# A nanobody against snaclec 5-like

The target was snaclec 5-like, from Euacanthomorphacea.

Target sequence: MNDSAPPLILIRENKTWAEALDYCRENYNDLVSVYDRHIQGWAAEKAKLADSPYVWLGIRYTCTMGFWFWVGGQQPCYENWAQGKGTGDCEMSGAMERAGDSQWFSLSDAQRLNFICSNNTNVD

Starting nanobody: QVQLVESGGGLVQAGGSLRLSCTASGRTYSIEIMAWFRQAPGKEREFLATVFWINGNTYYMDSVKGRFTISRDKGKNTVYLQMDSLKPEDTAVYYCTALDSYLGFRDYWGQGTQVTVSS

Predicted structure:
């Protein structure tokens, strides 16, 4: 377990998923990858401060290959999809709900939402 | 904007091996994933294996796990598929694909290379 919080940054600007990805990569490191329950907890704290009902995460469905992937390349072992809400379709990306249990929803990547960037360059 | 060219296909006896290559050209700096698919006559296109460009992590379908190995050489913008212990049912056109993230995600496909495994 890490002793310090990861450098997660909530961006309270509404952008499409692709625009959010570009923003995080240009200004920080990447859209957040929520690959374990510790990152989930920290991301949920940030999400509660959002202006949009969901915040974009760095997870996207590739309908060509038929799976969800984290843009940072981490294995998608940890999942927190709301029941029935992680079904993939073309042009869908994952977002964390601001309210409730901070579960993930598959949403059209054209929606404009707040998002969470990660500034981790070499975090284990 | 990204062009993919496959090579290395051909005729091989059952039990044999082939190594496929796929070289990306054009605007390649935002490639996220490269992958191999195949399509046998009269069948739907089948995903086989993928490699994440940033860290080299791989993922394989069960049908080829243990027999096929995907790898990449970032310096040459090339992905490989080493195919061992080939079977007649591996006969197909093999396609390389790349998932690119520039200005939104887009898939690119190669023209394919024929692999024929004789019994």
């Amino acid at each position: 377990m890490n002793d310090s919080a990861p450098p997660l940054i909530l961006i309270r600007e509404n952008k499409t998923w692709a625009e959010a990805l570009d923003y995080c990569r240009e200004n920080y490191n990447d859209l957040v990858s929520v690959y374990d329950r510790h990152i989930q907890g920290w991301a949920a704290e940030k999400a509660k401060l959002a202006d949009s009902p969901y915040v974009w995460l760095g997870i996207r469905y590739t309908c060509t290959m038929g799976f969800w992937f984290w843009v940072g390349g981490q294995q998608p072992c940890y999942e927190n999809w709301a029941q029935g809400k992680g079904t993939g379709d073309c042009e869908m990306s994952g977002a964390m709900e601001r309210a409730g249990d901070s579960q993930w929803f598959s949403l059209s990547d054209a929606q404009r939402l707040n998002f969470i960037c990660s500034n981790n360059t070499n975090v284990d | 904007q990204v062009q993919l060219v496959e090579s290395g296909g051909g005729l091989v006896q059952a039990g044999g091996s082939l190594r496929l290559s796929c070289t990306a050209s054009g605007r390649t700096y935002s490639i996220e994933i490269m992958a191999w698919f195949r399509q046998a006559p009269g069948k739907e296109r089948e995903f086989l294996a993928t490699v994440f460009w940033i860290n080299g992590n791989t993922y394989y379908m069960d049908s080829v796990k243990g027999r096929f190995t995907i790898s990449r050489d970032k310096g040459k913008n090339t992905v490989y598929l080493q195919m061992d212990s080939l079977k007649p049912e591996d006969t197909a056109v093999y396609y390389c694909t790349a998932l690119d993230s520039y200005l939104g995600f887009r898939d690119y496909w190669g023209q394919g290379t024929q692999v024929t495994v004789s019994s």

All structures and binding effects described here were predicted by computation, and none was measured.

## The Arg25 helix and the Gly73 loop

The first variant, p.Glu32Ala/p.Phe52Tyr/p.Thr58Ser/p.Leu103Tyr (numbered sequentially along the nanobody), was expected to be a weaker binder than the starting design, which remained the reference. Binder Glu32 in CDR1 had formed a salt bridge with target Arg25, which alanine cannot make, and Phe52 in CDR2 had rested against target Phe69 and Gly73. The variant could not be placed reliably, and no single swap could be blamed.

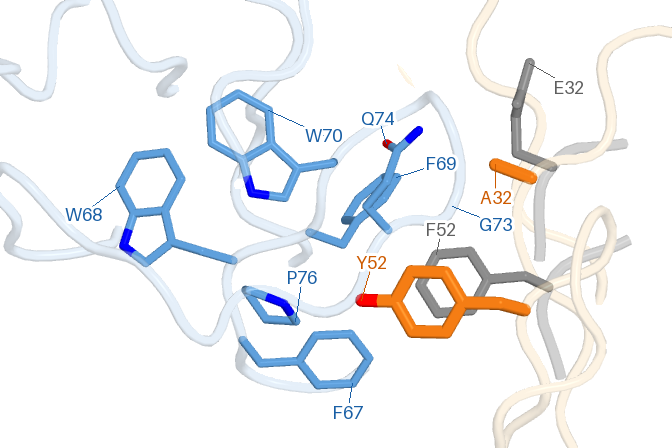
The swaps p.Phe52Tyr/p.Glu32Ala, with old side chains gray, new ones orange, and target residues including Phe69 and Gly73 blue. Only one of the repeated predictions is pictured each time, with dashes for its possible hydrogen bonds; the text counts only contacts that most of the models share.

In CDR2, p.Asn55Ser was computed to be favorable and entered the reference. Serine kept asparagine's hydrogen bond to the backbone of target Gly73, while binder Phe52 gained contact with target Gln74, and binder Tyr59 with target Gln75. The shorter side chain may have let CDR2 settle closer to this loop.

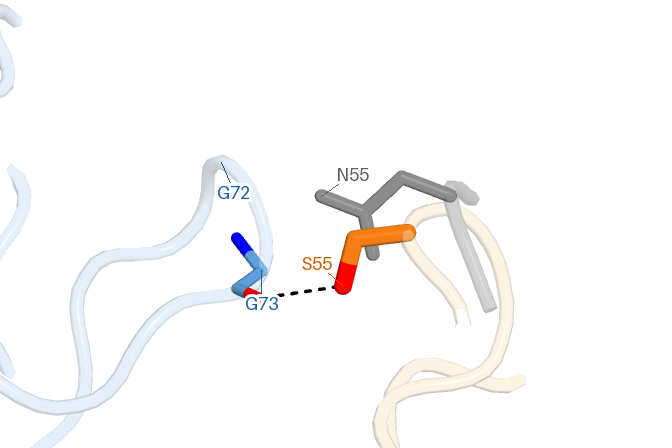
The p.Asn55Ser swap beside target Gly72 and Gly73.

## The hydrophobic surface around Phe69 and its rim

The variant p.Thr50Trp/p.Tyr59Asn/p.Gly104Tyr/p.Phe105Leu was expected to be a much weaker binder. In the reference, Thr50 and Tyr59 lay against target Phe67, and Phe105 covered target Trp17, Leu21, Arg60 and Phe69. Added bulk at 50 and 104 or the loss of two rings could have spoiled the fit, but no dependable complex emerged to show which.

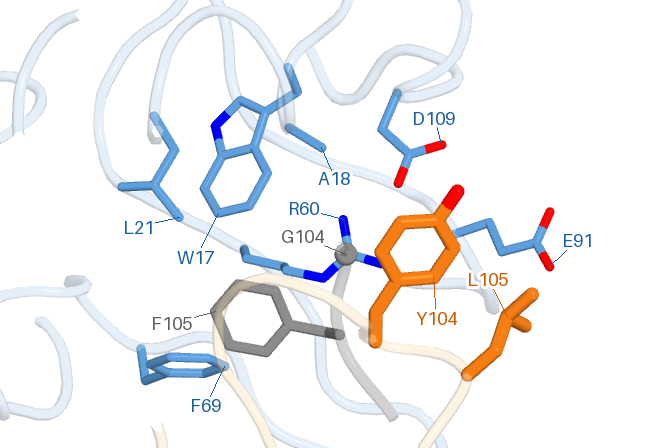
The swaps p.Phe105Leu/p.Gly104Tyr, overlaid on the reference pose, with target Trp17, Ala18, Leu21, Arg60 and Phe69.

A single CDR1 swap, p.Ile33Thr, was computed to be strongly unfavorable. Isoleucine had nestled against target Met65 and Phe69, whereas threonine only grazed Met65, and binder Phe52 lost target Gln74. A smaller, more polar residue probably covered this greasy patch poorly.

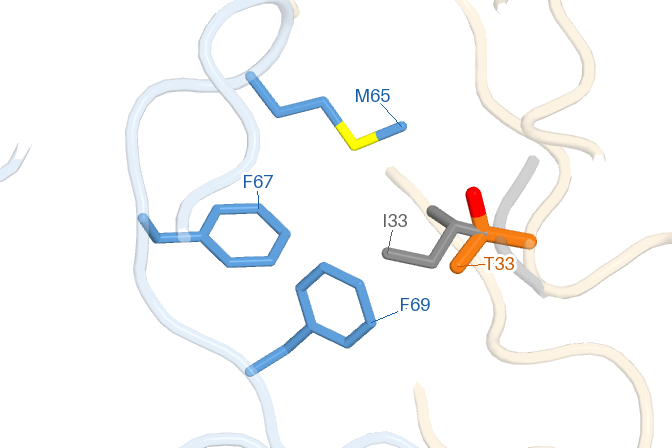
The p.Ile33Thr swap with target Met65, Phe67 and Phe69.

With p.Phe52Met, the nanobody was expected to be a weaker binder. The ring had spanned target Phe69, Gly73, Gln74 and Gln75, of which methionine retained only Phe69. A broad, flat side chain seemed better suited to bridging the strand and the loop.

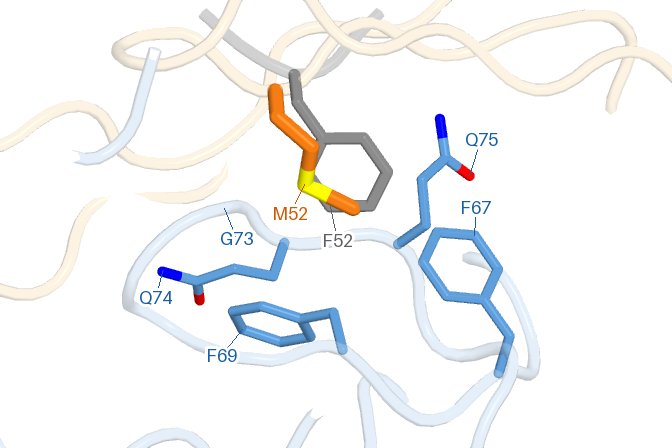
The p.Phe52Met swap among target Phe69, Gly73, Gln74 and Gln75.

The swap p.Glu32Leu was computed to be unfavorable. It traded the salt bridge to target Arg25 for a glancing contact with target Val71, suggesting that negative charge was worth more here than hydrophobic surface.

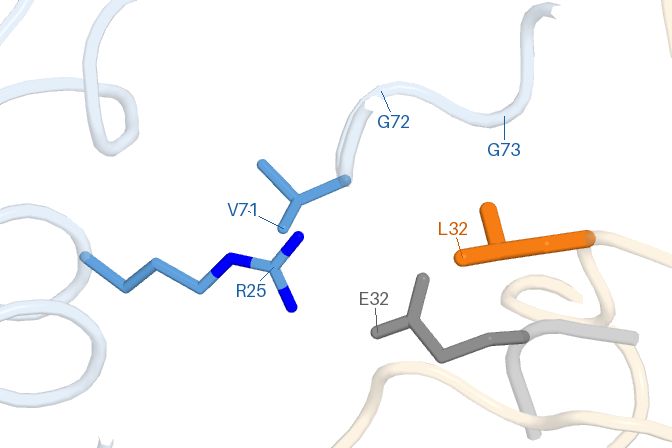
The p.Glu32Leu swap near target Arg25 and Val71.

Together, p.Ile33Tyr/p.Thr50Phe/p.Ser55Asn/p.Ser101Trp were computed to be roughly neutral and were not kept. Binder Tyr33 preserved isoleucine's partners, and Phe50 added target Met65. In CDR3, Trp101 leaned on target Arg25 where serine had made a hydrogen bond. Elsewhere, the backbone of binder Leu103 gained a hydrogen bond to target Asp22, while binder Ala35, Phe52 and Leu99 lost contacts. Gains and losses may have cancelled.

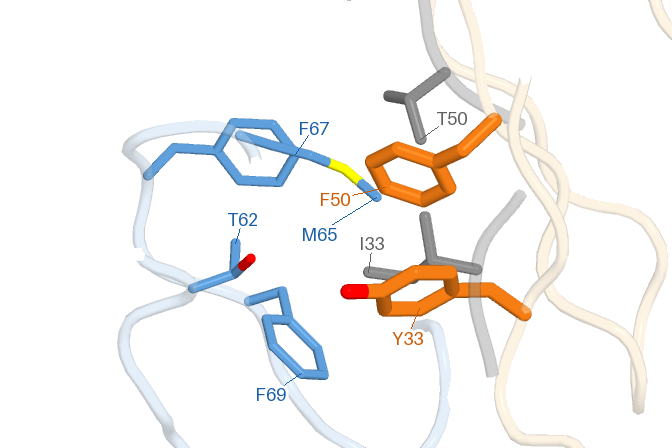
The swaps p.Ile33Tyr/p.Thr50Phe with target Met65, Phe67 and Phe69.

The p.Tyr59Met variant was expected to bind about as well as the reference, which kept its tyrosine. Either side chain lay against target Phe67 and Gln75, so this CDR2 position apparently did not require a ring.

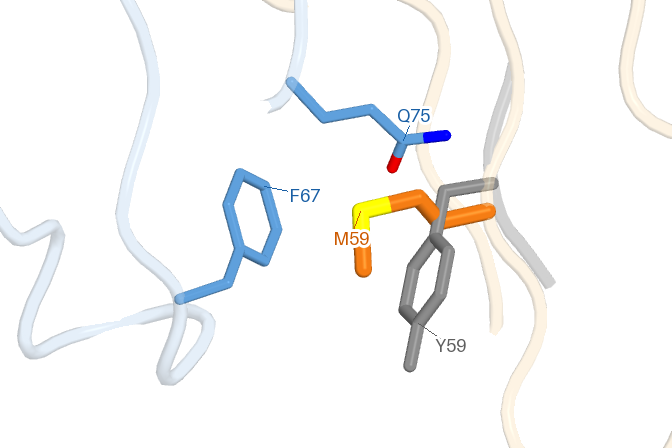
The p.Tyr59Met swap beside target Phe67 and Gln75.

## CDR3 and the Trp17 helix

The swap p.Phe105Met was computed to be favorable and was carried forward. Methionine held on to target Trp17 and Arg60 but gave up the ring's contacts with Leu21 and Phe69. A flexible chain may have fitted more comfortably, although the contacts alone did not explain the gain.

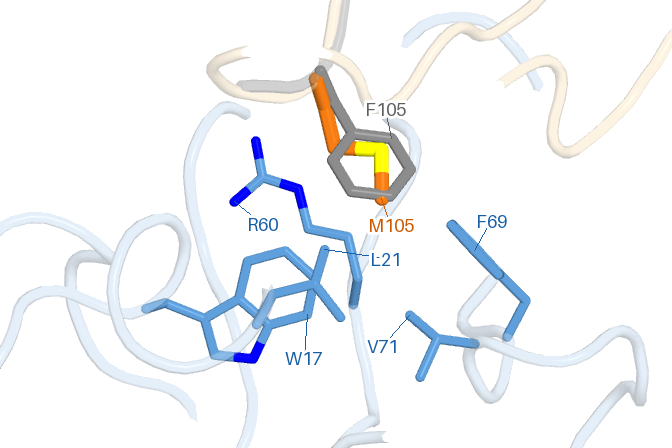
The p.Phe105Met swap among target Trp17, Leu21, Arg60 and Phe69.

A much weaker binder was expected from p.Ser101Gln. Serine's hydrogen bond to target Arg25 gave way to contact with target Leu21. Binder Ile33 and Phe52 also lost target Phe67, which both touched in the reference, and Phe52 lost Gln74. Since Trp101 had dropped the same hydrogen bond in a neutral combination, the wider loosening may have mattered too.

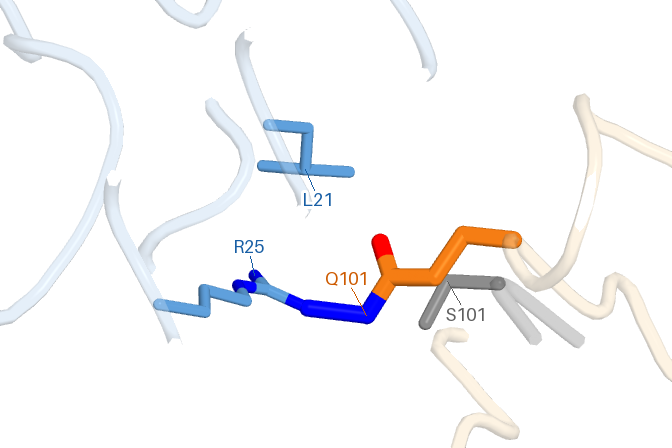
The p.Ser101Gln swap with target Leu21 and Arg25.

## CDR1 and CDR2, from target Met65 to Gln75

The combination p.Ala35Ser/p.Phe52His/p.Ser55Thr/p.Ser101Thr was computed to be strongly unfavorable. It made binder positions 35 and 52 more polar where they had met target Met65 and Phe69, respectively, and added a methyl branch to two hydrogen-bonding serines. Without a trustworthy model of the complex, the cause stayed open.

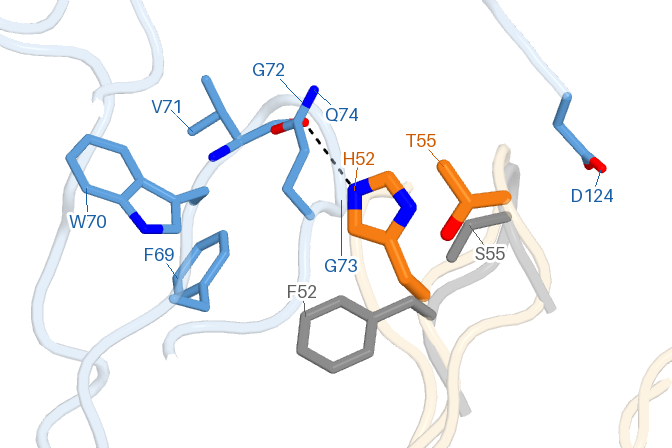
The swaps p.Phe52His/p.Ser55Thr along target Phe69 to Gln74.

The p.Ile33Phe variant was expected to be a weaker binder. Phenylalanine kept target Met65 and Phe69 and reached Thr62, but lost Phe67. Shape therefore seemed to matter alongside hydrophobicity, and the earlier Tyr33 may have been offset by the swaps that accompanied it.

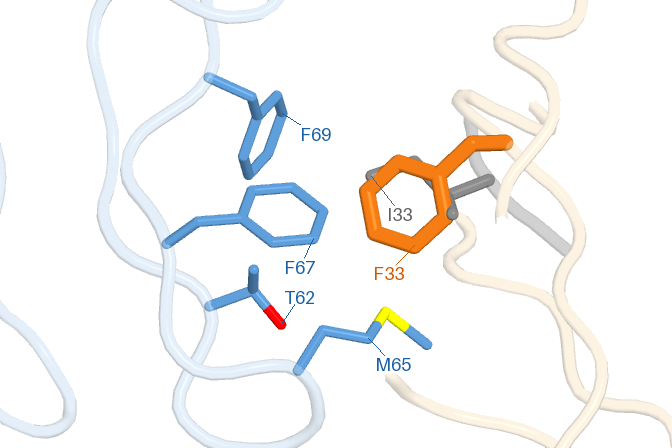
The p.Ile33Phe swap with target Thr62, Met65, Phe67 and Phe69.

The reversal p.Ser55Asn was computed to be unfavorable. The hydrogen bond to the target Gly73 backbone survived, but binder Phe52 parted from target Phe67, Gln74 and Gln75. This supported the idea that position 55 acted partly through the seating of the nearby ring.

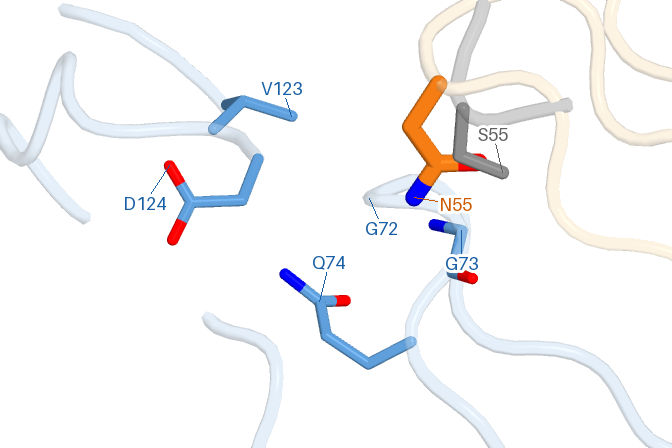
The p.Ser55Asn swap beside target Gly72, Gly73 and Gln74.

Next door, p.Ile54Tyr was expected to give a weaker binder. Neither residue touched the target consistently, so the contacts offered no explanation.

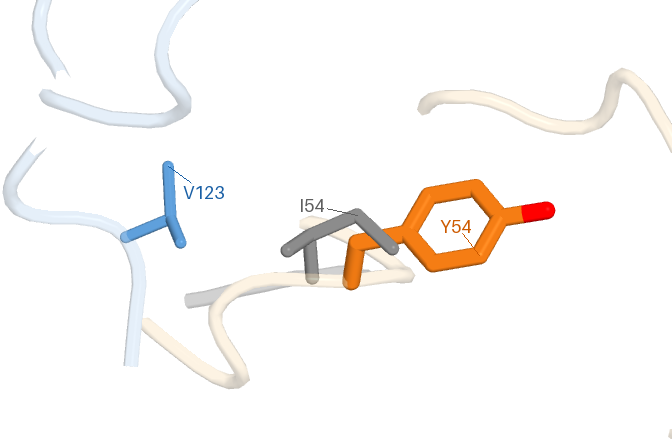
The p.Ile54Tyr swap with target Val123.

For p.Glu32Gln/p.Phe52Tyr/p.Gly104Tyr/p.Met105Ile, the effect was computed to be strongly unfavorable. These swaps removed the charge facing target Arg25, added a hydroxyl to the ring on target Phe69, put bulk near target Ala18, and branched the side chain on target Trp17 and Arg60. Any could have contributed, and the variant's placement was too uncertain to reveal new contacts.

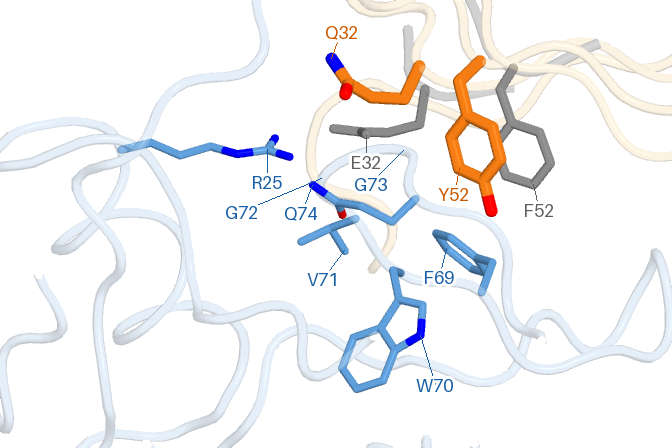
The swaps p.Phe52Tyr/p.Glu32Gln with target Arg25 and Phe69 to Gln74.

With p.Ser55His, the nanobody was expected to be a far weaker binder. Histidine pressed against target Gly72 and Gly73 and moved the hydrogen bond from the Gly73 backbone to that of Gly72, while binder Phe52 lost target Gln74 and Gln75. Extra bulk at 55 again appeared to unseat CDR2.

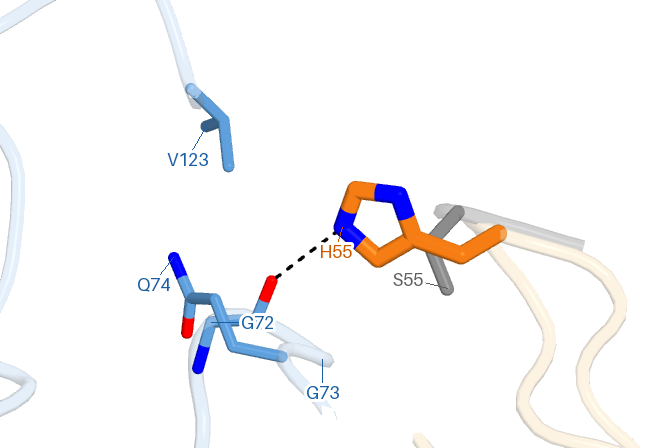
The p.Ser55His swap beside target Gly72, Gly73 and Gln74.

The variant p.Ile33Met/p.Asp100Ser/p.Leu103Gly/p.Arg106Lys was computed to be favorable and became the reference. Like isoleucine, Met33 contacted target Met65, Phe67 and Phe69, while the three CDR3 positions had no lasting target contact before or after. Binder Met105 gained target Phe69, and binder Phe52 lost target Phe67. A better fit at 33 or a reshaped CDR3 was plausible, but no swap could be credited alone.

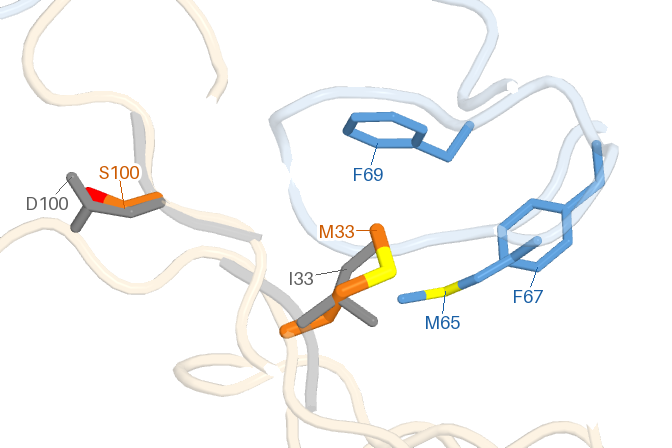
The swaps p.Ile33Met/p.Asp100Ser with target Met65, Phe67 and Phe69.

## The whole interface

That variant was the best overall, carrying p.Ile33Met/p.Asn55Ser/p.Asp100Ser/p.Leu103Gly/p.Phe105Met/p.Arg106Lys. It was expected to be a much stronger binder than the starting nanobody, and its interface was modelled with confidence.

Final nanobody: QVQLVESGGGLVQAGGSLRLSCTASGRTYSIEMMAWFRQAPGKEREFLATVFWISGNTYYMDSVKGRFTISRDKGKNTVYLQMDSLKPEDTAVYYCTALSSYGGMKDYWGQGTQVTVSS

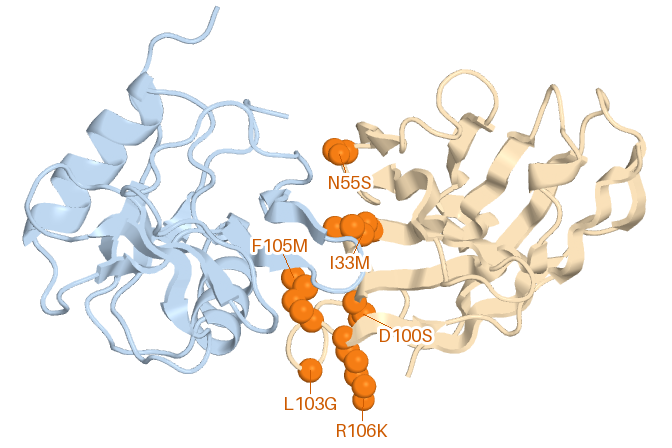
The final complex, with the target pale blue, the binder pale orange, and side chains that differ from the start as orange spheres.

The predictions favored hydrophobic cover for target Met65, Phe67 and Phe69. On the binder, that meant isoleucine or methionine at 33 and phenylalanine at 52, with tyrosine or methionine at 59. Methionine was preferred to phenylalanine at 105, against target Trp17 and Arg60. Binder Ala35, Thr50, Leu99 and framework Phe37 and Phe47 completed the cover, while Asp107 and framework Trp109 met target Thr64, though none of these was varied alone.

Around that core, the favored designs kept polar anchors: binder Glu32 and Ser101 on target Arg25, and binder Ser55 and Asn57 on the target Gly73 backbone. The predictions argued against removing the charge at 32, using threonine or phenylalanine at 33, giving up the ring at 52, placing tyrosine at 54 or glutamine at 101, and enlarging the serine at 55.